# Fitting a minibinder to an imine deaminase

An arginine stands out from a helix on our target, a reactive intermediate/imine deaminase from Actinomycetes, with small alanines and glycines for neighbors. That helix and the nearby loops form the site for a 73-residue minibinder. All the structures and binding outcomes here are computational predictions, not measurements, so experiments might tell another story.

Target sequence: MSQVAPAHPGQARHPYSPVRETETGLVFVAGQLGIADGRIVEGGIAAETKQAFANLRARLGAVGLDPRSLVKITVYLTSMADRNEMDAIYEDALPHPLPARTCIAVAELPYGARIEIDAIGVRDGT

Starting binder: MSLAEEFRENFQAAVDDGLEFNDAIAEAVERLREKYGEDIFPLNNSPDYPGPDEAEILRAIIEVIDEWEAANQ

Folding the sequences together gives this model.
């Protein structure tokens, strides 16, 4: 049984939030890919890692935070062979103390990406 | 004026009003959302990938953050 939407096909939206903040100050950032201008950046794992972190920073910035707020990061790679090169950029991207981390290999990531990162932060009430 | 230029003007106005860096970024984004609607830069829902307007704003945020970090090393 169809219900006619008035003249508008529904806008396609992800069933998730790019950033979700709870009333208690926990901040969840959806997975970030190394995408700029609508495509995975060229340059392999190093370029993709750099861009994924830049995107993470921009998402945090849009809600008034920066990476100092992060307490947990999950890194998804399509190959563990990339971990050491990724780690060099990871270490430069984050302030100390470093967040807790999980790093795993997965079968594939969206758009053929080599890396995806998601993060949990805490907004400081002070 | 492009969205990137407007973001930068909003950011500078927020800094001139005395907001700290992180708050100025958030304020600049919020002013775009107030003017053009929340979907110009979604916070709670998102398409599969950023649309052209969202991508332009993201790039501007990244550029401003990079400039700030370079100036404050």
């Amino acid at each position: 049984m169809s219900q006619v939407a008035p003249a508008h096909p529904g806008q396609a939206r992800h069933p998730y939030s790019p950033v979700r903040e709870t009333e208690t100050g926990l901040v969840f950032v959806a997975g970030q890919l190394g995408i700029a201008d609508g495509r995975i950046v060229e340059g392999g794992i190093a370029a993709e890692t750099k861009q994924a972190f830049a995107n993470l920073r921009a998402r945090l910035g849009a809600v008034g935070l920066d990476p100092r707020s992060l307490v947990k990061i999950t890194v998804y790679l399509t190959s563990m062979a990339d971990r050491n090169e990724m780690d060099a950029i990871y270490e430069d991207a984050l302030p100390h103390p470093l967040p807790a981390r999980t790093c795993i290999a997965v079968a594939e990531l969206p758009y053929g990406a080599r890396i995806e990162i998601d993060a949990i932060g805490v907004r400081d009430g002070t | 004026m492009s969205l990137a230029e407007e973001f930068r003007e909003n950011f500078q106005a927020a800094v001139d009003d005395g907001l700290e860096f992180n708050d100025a970024i958030a304020e600049a984004v919020e002013r775009l959302r107030e003017k053009y609607g929340e979907d110009i830069f979604p916070l709670n829902n998102s398409p599969d990938y950023p649309g052209p307007d969202e991508a332009e704003i993201l790039r501007a945020i990244i550029e401003v953050i990079d400039e700030w970090e370079a100036a404050n090393q």

Our arginine is the target's R57. The binder's second and third helices lie against the target's helix and the turn after it, while the loop between them runs past the target's R13 to P18. We compare each mutant with the parent sequence, the best design up to that point. Mutations always belong to the binder, and we carry them forward only when the prediction improves.

## N22G and A26M

We begin in helix 2. N22 touches the target's G64 and hydrogen-bonds to its D66, while A26 rests on its V63. This mutant is expected to be a weaker binder, so we keep the parent.

Methionine reaches the target's V63 and G64, but glycine has no side chain to offer D66. The binder also shifts, losing some loop contacts with the target's H14. Either mutation could be responsible.

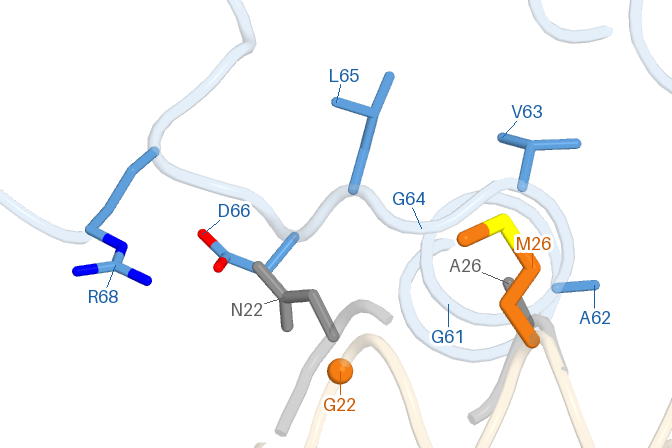
N22G and A26M near the target's V63, G64 and D66, with old side chains gray, new ones orange and target residues blue. Dashes in these pictures mark polar contacts in a single prediction; the text counts only contacts that most of the models share.

## I25P, F41L and I62Q

I25 in helix 2 covers the target's G61, F41 in the loop covers A62, and I62 in helix 3 covers A54 and A58. With all three replaced, the modelled interface deteriorates.

Proline and leucine only graze the target, and glutamine keeps A54 alone. Small target residues leave a shallow surface that larger hydrophobic side chains can cover, and these replacements probably cover it less well. Proline may also strain its helix.

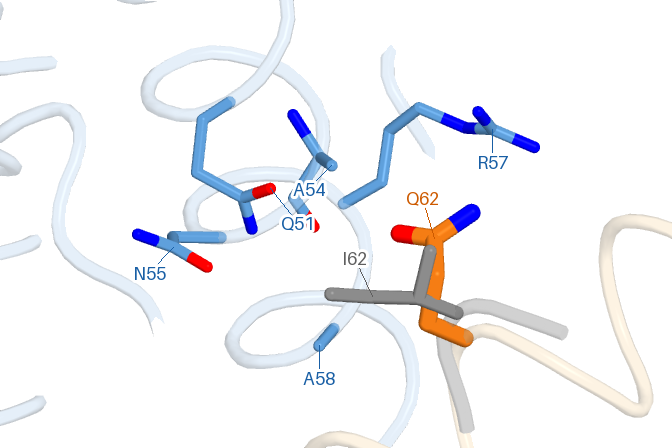
I62Q beside the target's A54, N55 and A58.

## N22A, N44E and I65W

Besides N22, the partner of the target's D66, we change N44, whose backbone hydrogen-bonds to the target's S17, and I65, which leans on R57 from helix 3. The combination is predicted to diminish binding.

Tryptophan keeps R57 and extends to the target's D66 and P67. However, alanine cannot hydrogen-bond to D66, and E44 loses the bonding to S17. Extra bulk apparently fails to repay those polar losses.

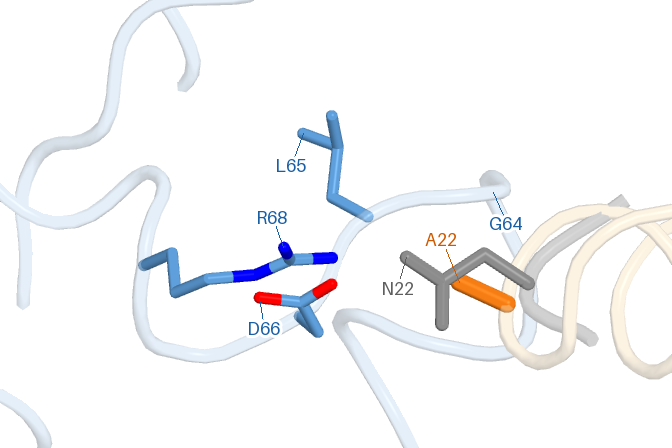
N22A near the target's G64, L65 and D66.

## S46F and E54W

In the loop, S46 pairs its backbone with the target's H14 and touches P18. In helix 3, E54 forms a salt bridge with the target's R59. When both become aromatic, the modelled interaction gets weaker.

The binder moves, and neither ring finds a real seat. Plausibly, we have given up specific polar contacts for very little.

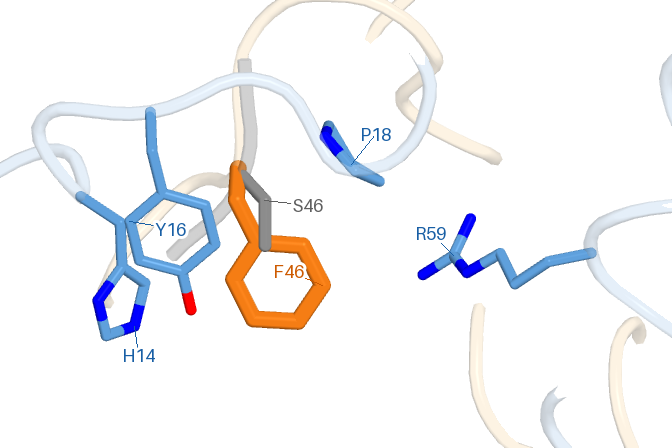
S46F with the target's H14, Y16 and P18.

## A26N, P47R and I65L

A26 sits on the target's V63 and I65 on its R57, while the loop's P47 only brushes A12, H14 and Y16. Here we expect a weaker binder.

Both helix positions keep their partners, and R47 even adds backbone hydrogen bonds to the target's H14 and Y16. The contacts do not explain this result, though losing proline might loosen the loop.

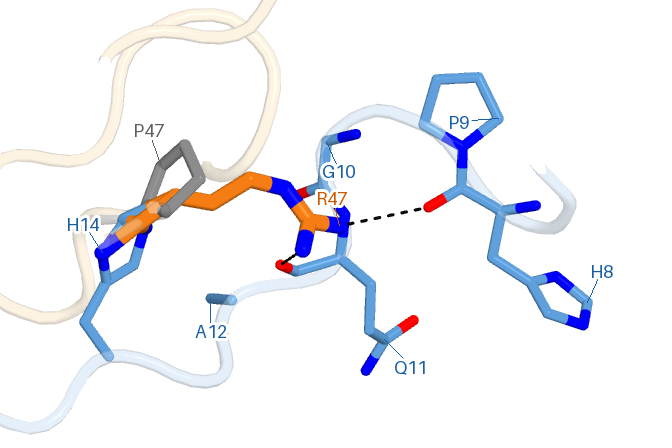
P47R near the target's Q11, A12 and H14.

## Y36H and P50F

Y36 in helix 2 has no lasting contact with the target, and P50 in the loop just skims the target's R59. The modelled interface improves, and this mutant becomes the parent sequence.

H36 still makes no steady contact, but F50 settles against the target's G10 and I35. The binder shifts, bringing P42 onto the target's P18 and L58 onto A58, while S46 lets go of H14 and P18. The ring's new hydrophobic contact is the likeliest explanation, although we never see it without Y36H.

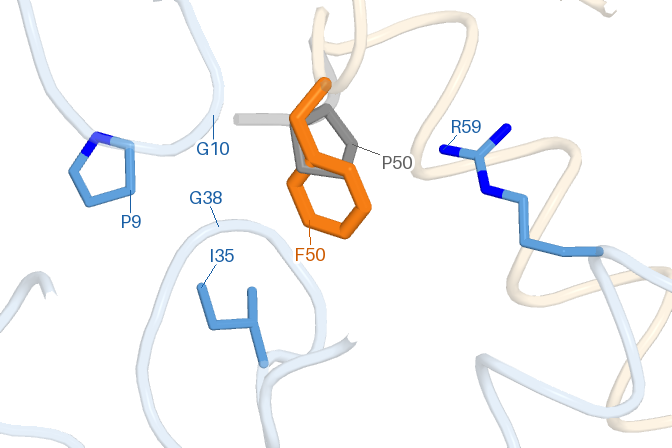
P50F near the target's G10, I35 and R59.

## L43Y and L58F

In this parent, the loop's L43 pairs its backbone with the target's V19, and L58 in helix 3 lies across A58 and R59. Making both aromatic is predicted to diminish binding.

F58 keeps its neighbors and adds the target's N55, but Y43 loses the backbone pairing. That points tentatively to the loop as the trouble.

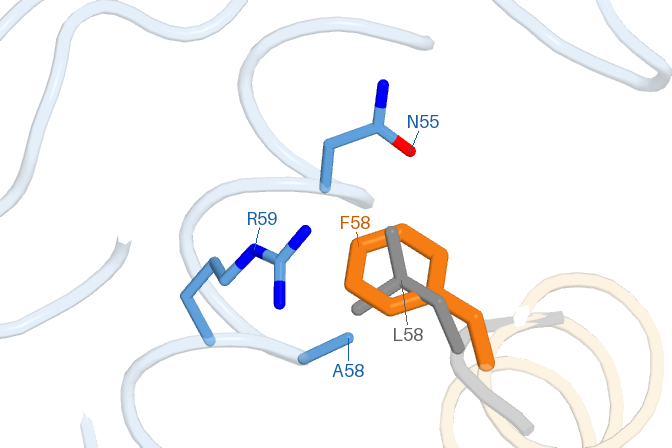
L58F against the target's N55, A58 and R59.

## Y49R and I62L

The loop's Y49 touches the target's A12, and I62 fits against A54, N55 and A58. With these mutations, the modelled interaction gets much weaker.

R49 finds no steady partner, L62 loses the target's N55, and the binder's L58 comes off A58. Leucine may fit this surface less snugly than its isomer, and a positive charge may be unwelcome at an arginine-rich site. We cannot separate the two effects.

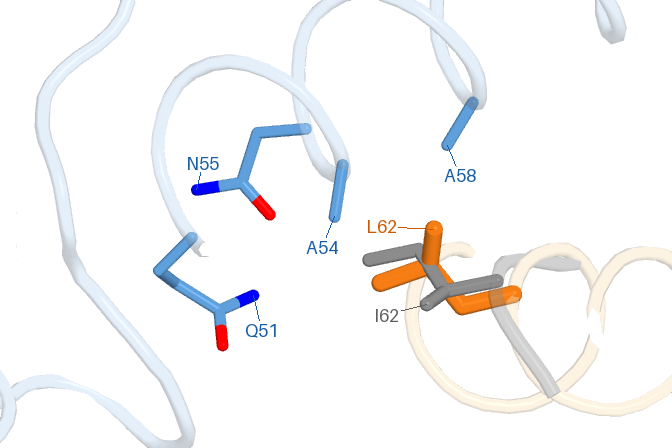
I62L beside the target's A54, N55 and A58.

## I25Q, A26V and N45Q

I25 covers the target's G61, and A26 now only skirts V63 and its neighbors. The loop's N45 hydrogen-bonds to the target's R20 and, through its backbone, to S17. This mutant is expected to be a weaker binder.

Q25 keeps G61 and V26 meets V63, but Q45 loses R20, and the binder's N22 sits less closely against D66. These small disruptions may add up.

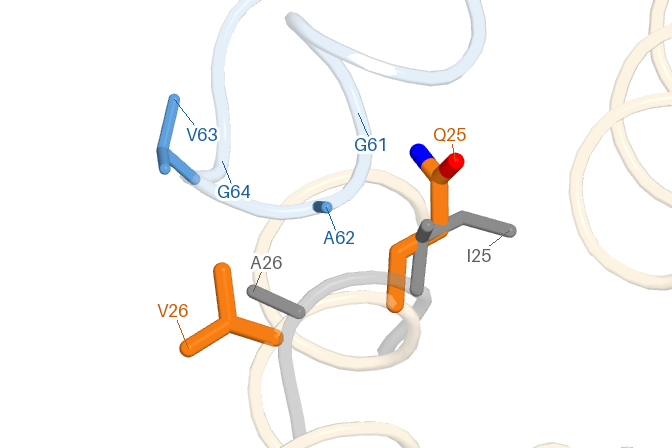
I25Q and A26V facing the target's G61, A62 and V63.

## P47F, F50Y and I62A

P47 lightly touches the target's R13 to Y16, F50 rests on G10 and I35, and I62 spans A54, N55 and A58. After these mutations, the modelled interface deteriorates.

F47 engages the target's R13, and Y50 moves over to H14 and Y16. Alanine at 62 hardly reaches the target's helix. That lost packing is a reasonable suspect, since glutamine and leucine here also came with reduced contact and weaker predictions.

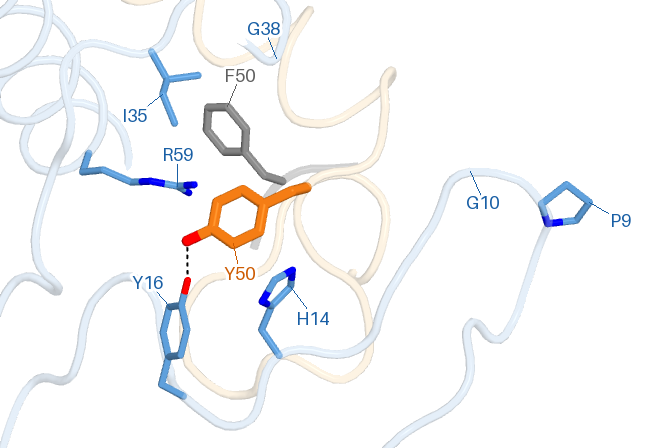
F50Y among the target's G10, H14, Y16 and I35.

## N44V and N45L

In the loop, N44 lies loosely near the target's S17, V19 and R20, while N45 hydrogen-bonds to S17 and R20. Making both hydrophobic is predicted to diminish binding sharply.

Neither new residue does more than brush the target, and the hydrogen bonds from position 45 disappear. Asparagine also tolerates backbone angles that valine and leucine disfavor, so the loop's shape may suffer.

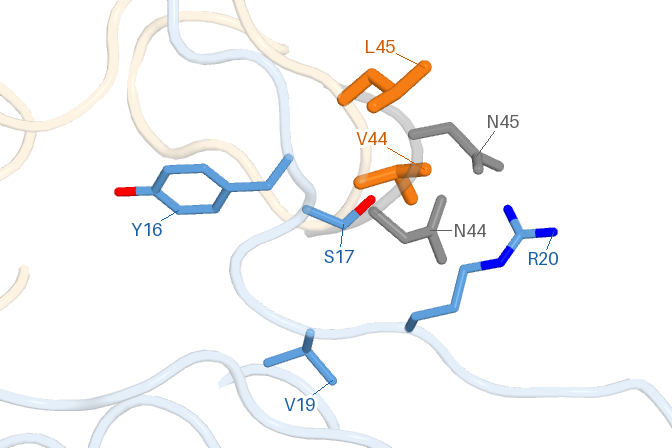
N44V and N45L near the target's Y16, S17 and R20.

## L43R, N44D and F50Y

L43 pairs with the backbone of the target's V19, N44 hovers near S17, and F50 lies on G10 and I35. The modelled interaction gets stronger, and we carry all three mutations forward.

The binder shifts again. The backbone of R43 and the new D44 both hydrogen-bond to the target's S17, and Y50 stays on I35. N45 and S46 pair with the backbone of the target's Y16 and H14, respectively. This network probably outweighs the packing lost at P18 and A58. Notice that F50Y also appeared in a mutant predicted to be weaker, so its company matters.

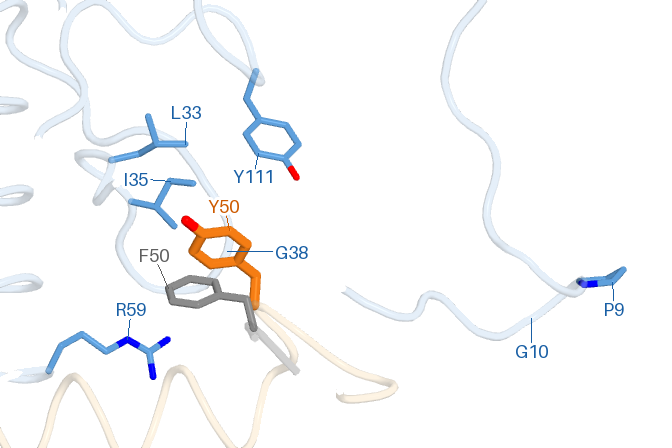
F50Y near the target's L33, I35 and Y111.

## A55D and R59Q

In helix 3, A55 is just within reach of the target's D37, and the binder's own R59 forms a salt bridge with that aspartate. Predicted binding is essentially unchanged, and the parent stays.

The bridge disappears, and neither new side chain makes a firm contact. The bridge seems to contribute little, perhaps because water competes for both charges.

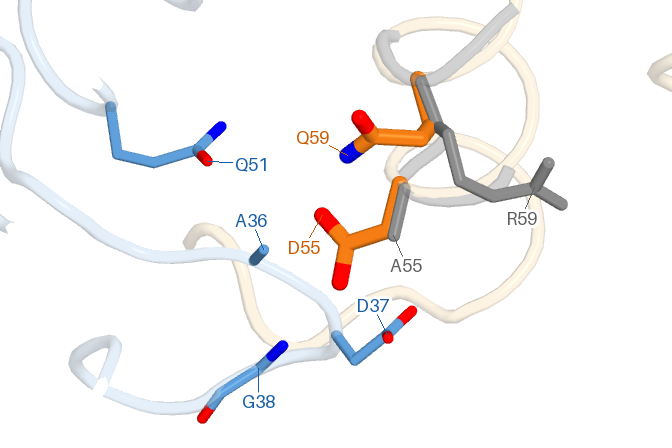
A55D and R59Q near the target's D37, G38 and Q51.

## D44Y and E69K

D44 hydrogen-bonds to the target's S17, and E69, late in helix 3, forms a salt bridge with R57. We expect this mutant to be a weaker binder.

Both Y44 and its neighbor R43 lose their bonds to S17, while K69 puts a positive charge beside the target's arginine. Repulsion and a loosened loop could each contribute.

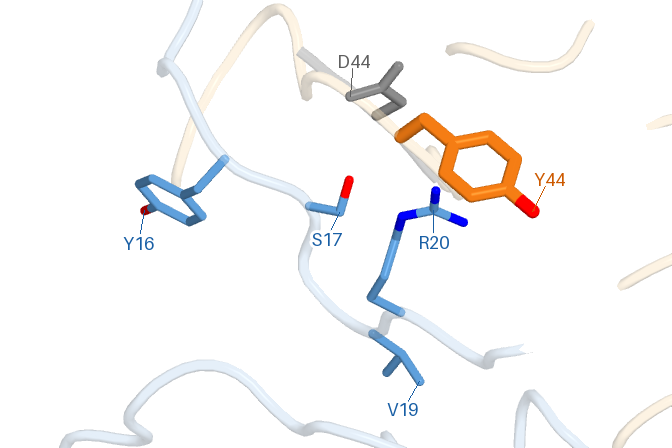
D44Y beside the target's Y16, S17 and R20.

## N45G and G51S

N45 uses its backbone to hydrogen-bond with the target's R13 and Y16, while G51, further along the loop, has no steady contact. The pair is predicted to boost binding, giving us a new parent sequence.

G45 retains the Y16 pairing, and S51 stays clear of the target. D44 releases S17, but the binder's D39 now bridges to the target's R13, S46 meets Y16, and D48 hydrogen-bonds to Y111. Glycine's flexibility may let the loop settle, though S51 could also shape it.

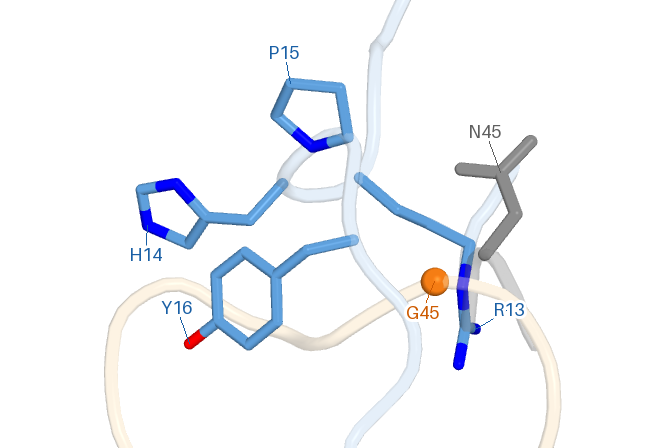
N45G alongside the target's R13, H14 and Y16.

## F41T and E69I

F41 covers the target's A62, and E69 pairs with its R57. With both replaced, the modelled interface deteriorates severely.

Neither new residue holds on to the target, and the loop loses contacts with R13, H14 and Y16. The phenylalanine may help position that loop, but the missing salt bridge could share the blame.

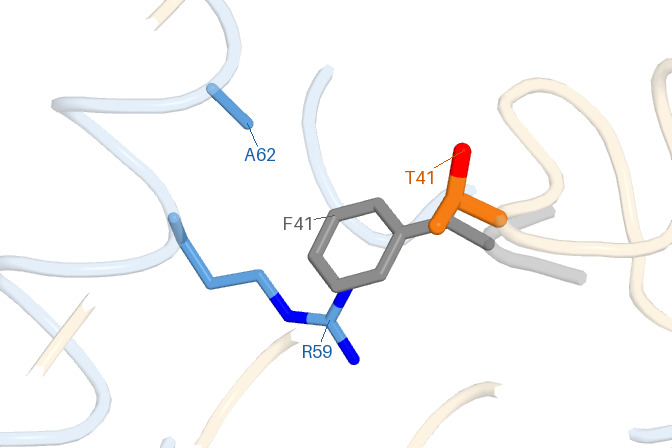
F41T near the target's R59 and A62.

## R43K, D44E and I65M

R43 hydrogen-bonds through its backbone to the target's S17, D44 lies loosely nearby, and I65 leans on R57. Under these conservative mutations, the modelled interaction gets weaker.

Methionine keeps R57, but K43 loses the S17 bond, E44 remains loose, and the binder's D48 no longer rests against H14. Preserving charge apparently does not preserve the loop's fit.

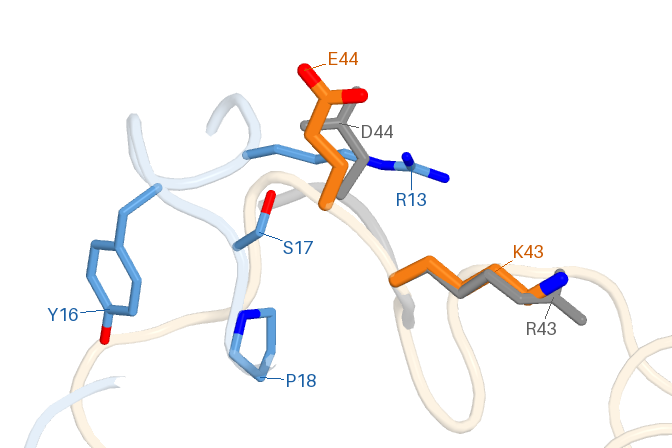
R43K and D44E near the target's R13, Y16 and S17.

## What this target wants

The best design carries Y36H, L43R, N44D, N45G, P50Y and G51S. It is expected to be a much stronger binder than the starting design, and its interface is modelled with confidence.

Final binder: MSLAEEFRENFQAAVDDGLEFNDAIAEAVERLREKHGEDIFPRDGSPDYYSPDEAEILRAIIEVIDEWEAANQ

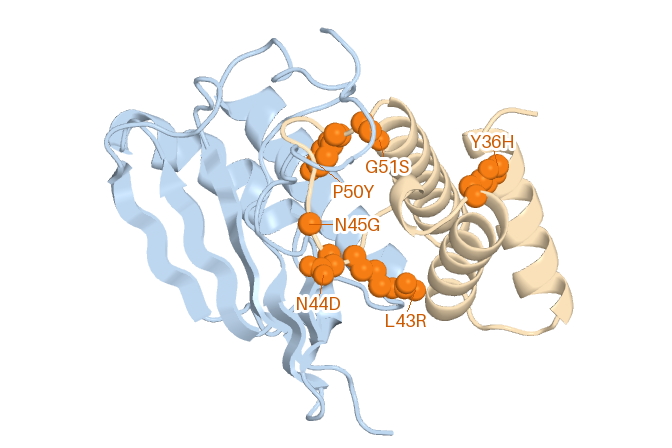
The final complex, with the target pale blue, the binder pale orange and side chains that differ from the start as orange spheres.

Because mutations came in groups, our lessons about single positions are inferences. The predictions favor hydrophobic cover for the target's small residues: I25 on G61, V29 and F41 on A62, and I61 and I62 on A58 and its surroundings. Around that patch they favor N22 hydrogen-bonding to the target's D66, E54 facing its R59, and I65 with the acidic D66 and E69 around its R57. The binder's bridge to D37 looks dispensable.

In the loop, they favor R43, a short polar residue at 44, glycine at 45 and serine at 46, letting the backbone follow the target's H14, Y16 and S17. D39 meets the target's R13, D48 holds H14 and Y111, and Y49 rests against Y111. Position 50 suits an aromatic ring, with the final tyrosine hydrogen-bonding to the target's Q32.

The predictions argue against bulky hydrophobic residues at 44 to 46, against replacing F41 or I62, and against removing or reversing the negative charge that faces the target's R57.